Polar side chains on a protein surface already have water for a partner, so a binder that covers them must replace the hydrogen bonds it takes away. That is the problem on this bacterial ArsR family transcriptional regulator, where a helix and its neighboring loops mix polar groups with prolines and a phenylalanine. The binder is a nanobody, and each trial makes one or more swaps in the parent, the best design so far. All structures and outcomes here are model predictions, untested by experiment.

Target: MESATATRMFEALSSPVRLAVFRRLVREGPEGMVASAIAEALDLPPTNLSFHLKNLSQAGLVSATQEGRFQRYRAHVEVMVELISYLAEDCCAGAFEQCIELPLPTAPGRRRSTTRPARPVTRPTR

Starting nanobody: QVQLQESGGGLVQPGGSLRLSCAASGSGFIINIMGWYRQAPGKQRELVAAINRDGDTVYADSVKGRFTISRDNAKNTVYLQMNSLKPEDTAVYYCTAILEGEDEEYWGQGTQVTVSS

Predicted complex (target, then binder):
């Protein structure tokens, strides 16, 4: 993932309303929600929500499909995982055992035995 | 205080065109979003199109490519150009506005659009 792509996603999520919309869609899972249901759940005017959904869609965080007269929105969970992984890339200089366990649904598939031990403190400190 | 006045509704044949206008009157406000909803008899009110102060637009999928929303910020007026009209577009069309810094939606009284042979 490129830095510019990550920046656009964070800009889209920097709104409390857009963050709430995105998290609601993540919780809904693969089925997603029709736009009217999102507006009702978050107590938003449909016009206002439509601009928030457009922003999230342009950032690549959500998608929409037409179902008759309704649009159904879904969170792009894979993109969210990529963004989280981008932030955690090279955590603790590659010594994940000393840092934290990632909160993702599945543990990284890295080989535990081939990961070097936590890097010893070899740097002079003042 | 904002008052919204729609005009331009009427009877039109299928495939025809109609242009709705909505003027916002009052003083001491800046309008962030103007939009159009419609309500057919026995159905729920639905968003048709909206436009923000910067000219960004949103449309219901059922009207994309047929309807065009535009706005004159100097006149606080929104327009809805409706082309290729179908009988299912028959409804009362309501103008709405959301003021800058507010979440409340202001509503016009509505104008009837009827698409029928």

Residues are numbered sequentially along each chain, without an antibody numbering scheme.

Trial 1. The binder's D103 and E105 lie in CDR3, with unknown contacts because the starting design has no reliable placement on the target. Are D103S and E105P together likely to hurt the interaction?

Prediction: Yes, they likely hurt it. The variant cannot be placed either, so no contacts explain the loss. Both swaps are dropped.

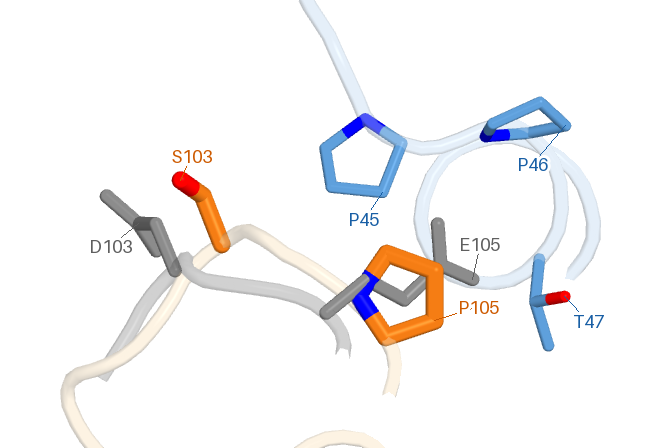
The binder's D103S and E105P near target P45, P46 and T47, with old side chains gray, new ones orange and target residues blue. Each close-up shows one of several predicted models, with close polar atoms joined by dashes; the description keeps to bonds found in a majority of the models.

Trial 2. The binder's T96, at the base of CDR3, likewise has no assignable contacts. Which way does predicted affinity move with T96L?

Prediction: It stays about where it is. Trading a hydroxyl for hydrocarbon bulk leaves the binding mode unresolved, and the starting design remains the parent.

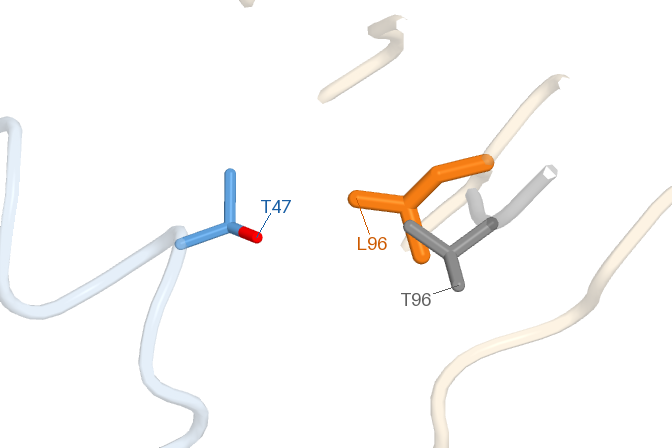
The binder's T96L beside target T47.

Trial 3. The binder's I98 and D103, both in CDR3, have no known partners. Does modelled binding survive I98N with D103S intact?

Prediction: Yes, and it improves. A well-defined complex emerges, with N98 against target P45 and S103 grazing target D43, L44 and P45. An amide may suit this polar edge better than isoleucine, and removing an acid may ease repulsion from D43, but neither swap is tested alone. Both are carried forward.

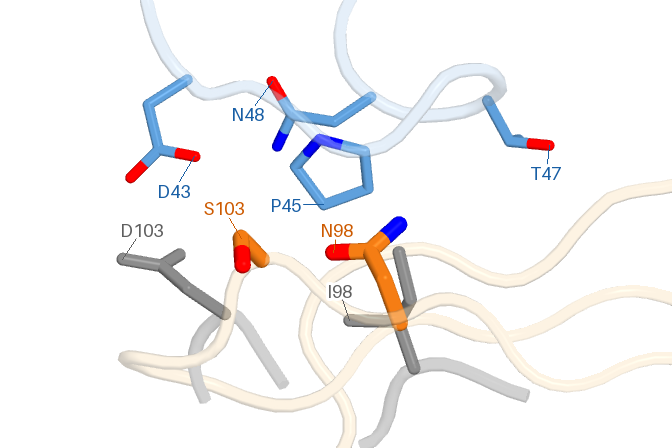
The binder's I98N and D103S with target D43, P45, T47 and N48.

Trial 4. The binder's E105 now lies against target P45, P46 and T47, hydrogen bonding to both the backbone and side chain of T47. Is E105H likely to hurt the interaction?

Prediction: Yes, badly, and the model no longer settles on a complex. A carboxylate suits the exposed backbone NH groups at the start of a helix, a role histidine probably fills poorly. The parent stands.

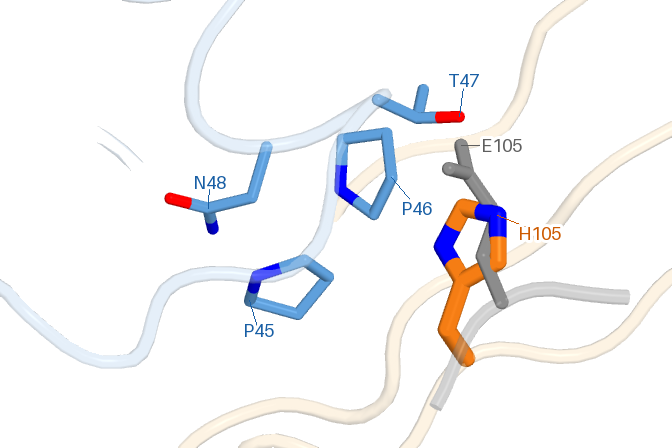
The binder's E105H with target P45, P46, T47 and N48.

Trial 5. Where does predicted affinity go with E105W, which replaces the same partner of target T47 with tryptophan?

Prediction: Sharply downward, with no dependable placement. The indole offers more surface but has no oxygen to accept the hydrogen bonds, and it may crowd the helix end. E105 stays.

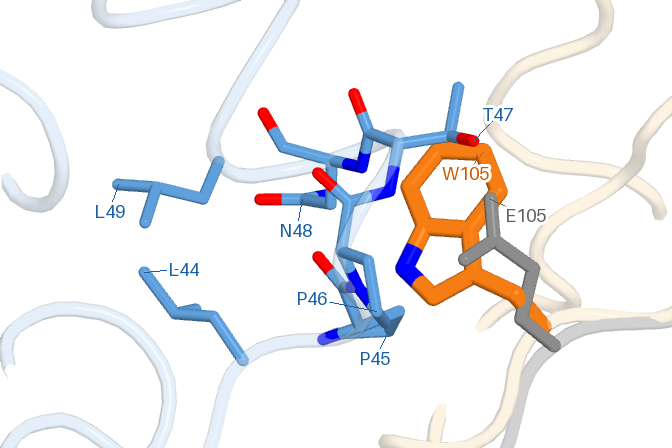
The binder's E105W, overlaid on the parent's pose, with target residues L44 through L49.

Trial 6. The binder's V58 in CDR2 rests on target F51, K54 and N55, while its N98 meets target P45. Is binding expected to survive V58T with N98S intact?

Prediction: No, it weakens greatly, and the pose becomes uncertain. Threonine may spoil a nonpolar contact, or serine may fall short of the target; the blame cannot be divided. Neither is kept.

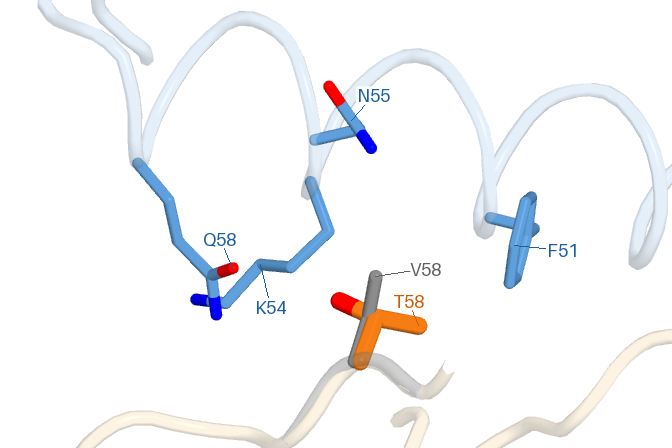
The binder's V58T, overlaid on the parent's pose, with target F51, K54, N55 and Q58.

Trial 7. E105Y puts a phenol where the binder's carboxylate bonds to target T47. Is that likely to harm the interaction?

Prediction: Yes, severely, leaving no trustworthy pose, so E105 is retained. Tyrosine can form hydrogen bonds yet fares like histidine and tryptophan, which suggests that this position needs negative charge, a slimmer shape, or both.

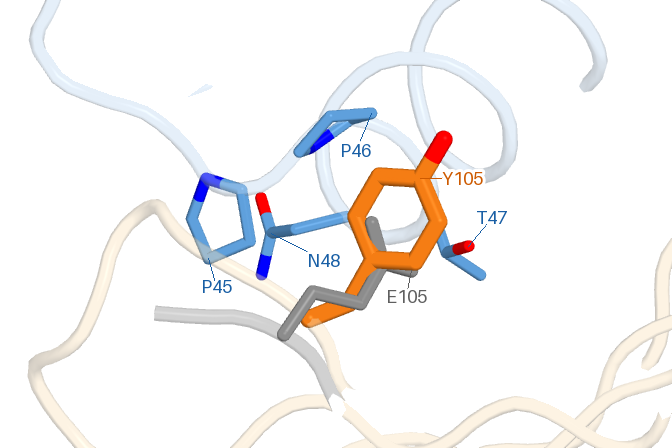
The binder's E105Y, overlaid on the parent's pose, with target P45, P46, T47 and N48.

Trial 8. The binder's I33 in CDR1 sits against target N48 and F51. In which direction does computed affinity move with I33F?

Prediction: Downward, and the binder's placement is no longer clear. Two phenyl rings can stack, but the space that holds isoleucine probably cannot take a larger, rigid ring. The swap is discarded.

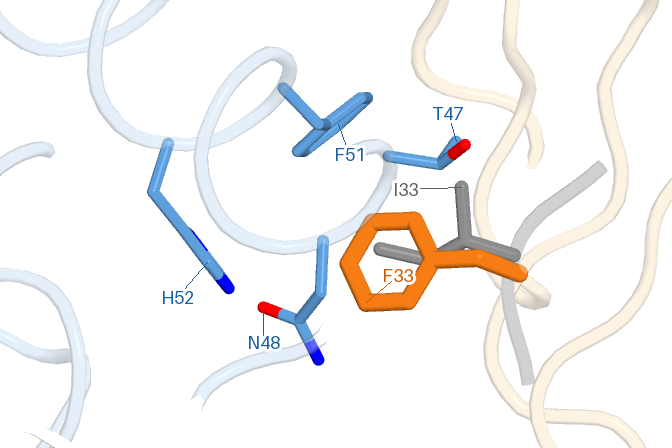
The binder's I33F with target T47, N48, F51 and H52.

Trial 9. In the binder's CDR2, I51 brushes target F51, and Y59 lightly contacts target K54 and Q58. Does predicted binding come through I51P with Y59F intact?

Prediction: No, it falls steeply, and no clear complex remains. Proline removes a backbone NH and may distort the strand that supports CDR2, though the loss of the tyrosine hydroxyl could also matter. The parent is unchanged.

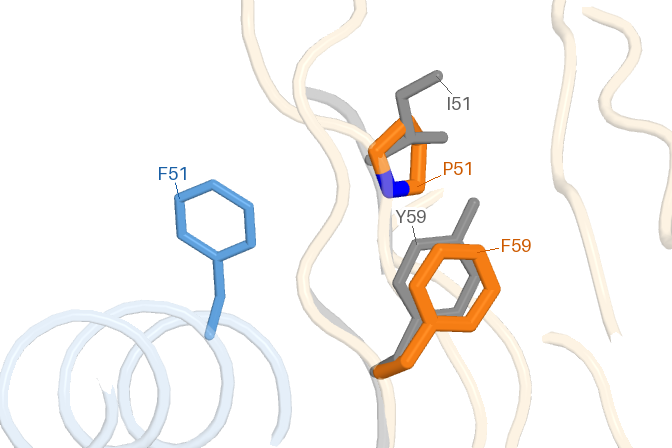
The binder's I51P and Y59F, overlaid on the parent's pose, with target F51.

Trial 10. The binder's A50 in CDR2 presses against target F51. Is removing its methyl group through A50G likely to hurt the interaction?

Prediction: No, it should help a great deal. G50 only skims F51, but contacts shift elsewhere. Binder V58 reaches target Q58, and binder N98 leaves P45 to meet N48 and hydrogen bond to T47. The binder's Y37 loses its hydrogen bond to T47, and its E105 loses contact with P46. Making room for the phenyl ring plausibly lets the whole interface reseat. This variant becomes the parent.

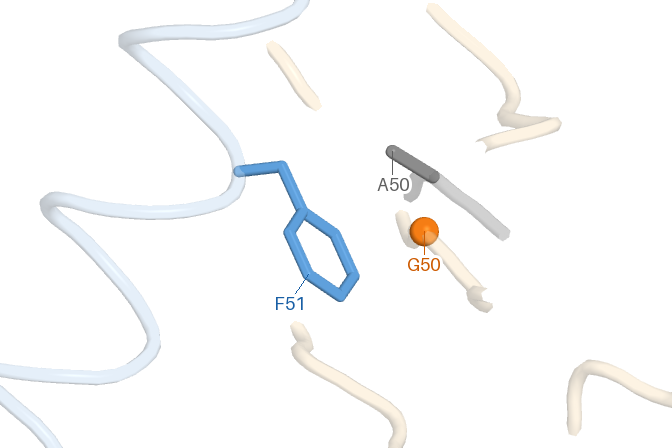
The binder's A50G beside target F51.

Trial 11. The binder's N52, also in CDR2, lies against target F51. Which way is affinity expected to move with N52A?

Prediction: Upward. A52 keeps the contact with F51, and binder D56 gains a hydrogen bond to target N55. A methyl group is probably cheaper to bury beside the ring than an amide, and it may let the loop approach more closely. The swap is kept.

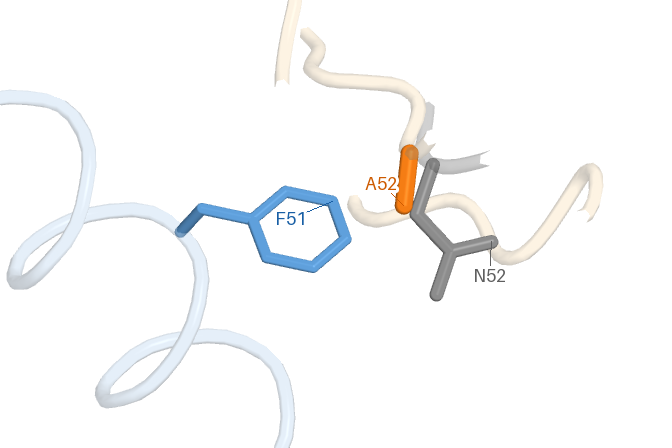
The binder's N52A beside target F51.

Trial 12. The binder's V58 now touches target F51, K54, N55 and Q58. Does modelled binding survive V58N intact?

Prediction: No, it weakens drastically, and the pose is lost. Valine's branched hydrocarbon likely suits the phenyl ring and the aliphatic part of the lysine in a way an amide cannot. The earlier loss with V58T fits this reading, although that trial includes a second swap. V58 stays.

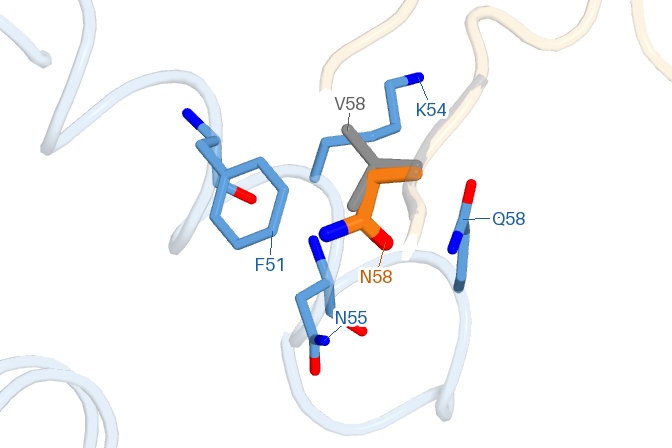
The binder's V58N, overlaid on the parent's pose, with target F51, K54, N55 and Q58.

Trial 13. The binder's G50 makes only glancing contact with target F51. Is G50T likely to damage the interaction?

Prediction: Yes, heavily, and the binder cannot be reliably placed. Glycine outperforms both alanine and threonine here, suggesting that F51 needs the space a side chain would fill. G50 is retained.

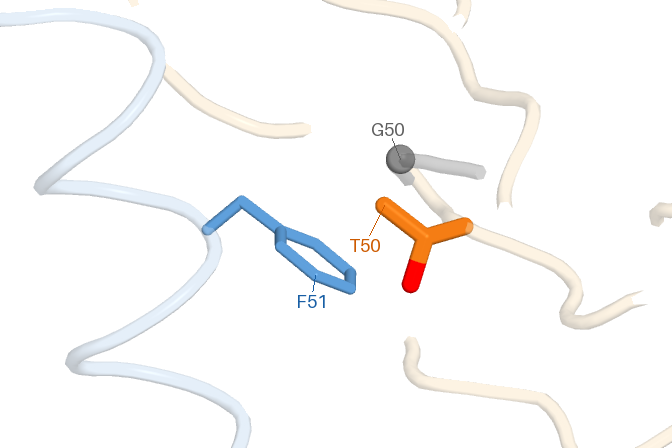
The binder's G50T beside target F51.

Trial 14. The binder's T57 in CDR2 just reaches target Q58. Where does predicted affinity move with T57D?

Prediction: Essentially nowhere. D57 grazes target F51 and Q58, and such marginal contact may be why the added charge matters little. The parent keeps T57.

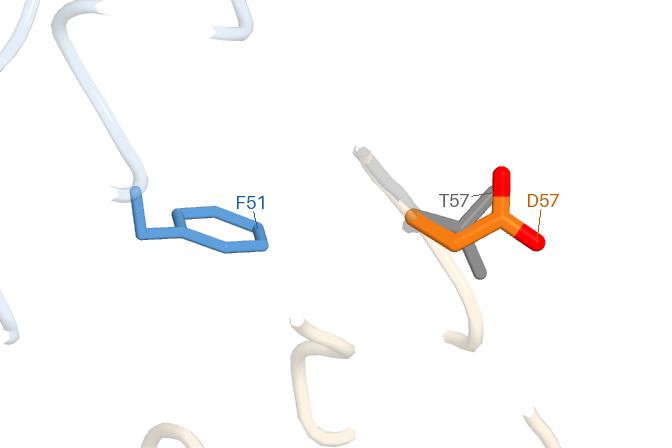
The binder's T57D near target F51.

Trial 15. In the current parent, the binder's E105 contacts target P45, P46 and T47 and hydrogen bonds to the backbone and side chain of T47. Does computed binding survive E105D intact?

Prediction: Yes, and it strengthens. D105 gives up P46 but keeps the other contacts, including the hydrogen bonds. Binder N98 regains P45 and adds a hydrogen bond to target N48, while binder I33 loses contact with target H52. The same carboxylate on a shorter arm may draw CDR3 closer and cost less flexibility to hold in place. The swap is kept.

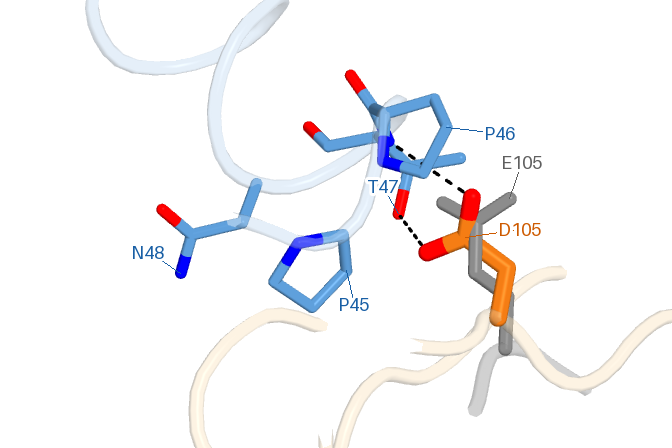
The binder's E105D with target P45, P46, T47 and N48.

The best design overall carries A50G, N52A, I98N, D103S and E105D. It is predicted to bind far better than the start, through a confidently modelled interface.

Final nanobody: QVQLQESGGGLVQPGGSLRLSCAASGSGFIINIMGWYRQAPGKQRELVAGIARDGDTVYADSVKGRFTISRDNAKNTVYLQMNSLKPEDTAVYYCTANLEGESEDYWGQGTQVTVSS

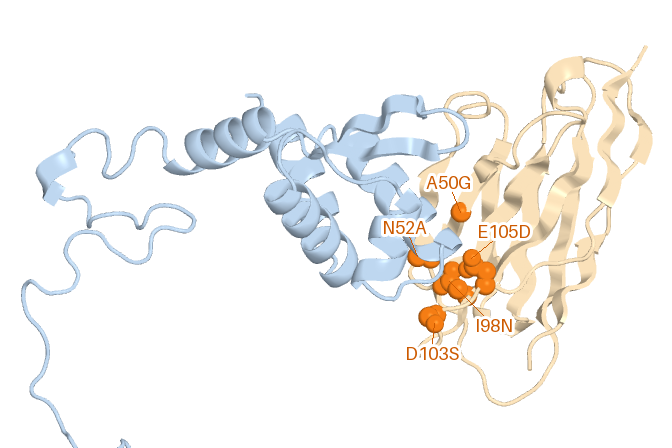
The whole final complex, with the target pale blue, the binder pale orange and side chains that differ from the start as orange spheres.

The predictions favor a binder that treats two parts of the target differently. Around target F51, they favor room and modest nonpolar side chains: glycine at binder position 50, alanine at 52, valine at 58 and isoleucine at 33. At the rim of this patch, binder D56 hydrogen bonds to target N55, and the backbone of binder Y59 to target Q58.

At the start of the helix, from target P45 to N48, they favor compact polar groups. Binder position 105 does best with a carboxylate, preferably aspartate, bonded to T47. Asparagine at 98 bonds to T47 and N48, though its benefit is never separated from that of D103S. The binder's Y37, T96 and W107 also surround T47, and its framework Q44 bonds to target Q66 and the backbone of R69, but no trial tests these binder positions in a settled complex.

The predictions argue against aromatic rings at binder position 105, added bulk at 33 or 50, and a polar side chain at 58. With less certainty, they also argue against proline at 51.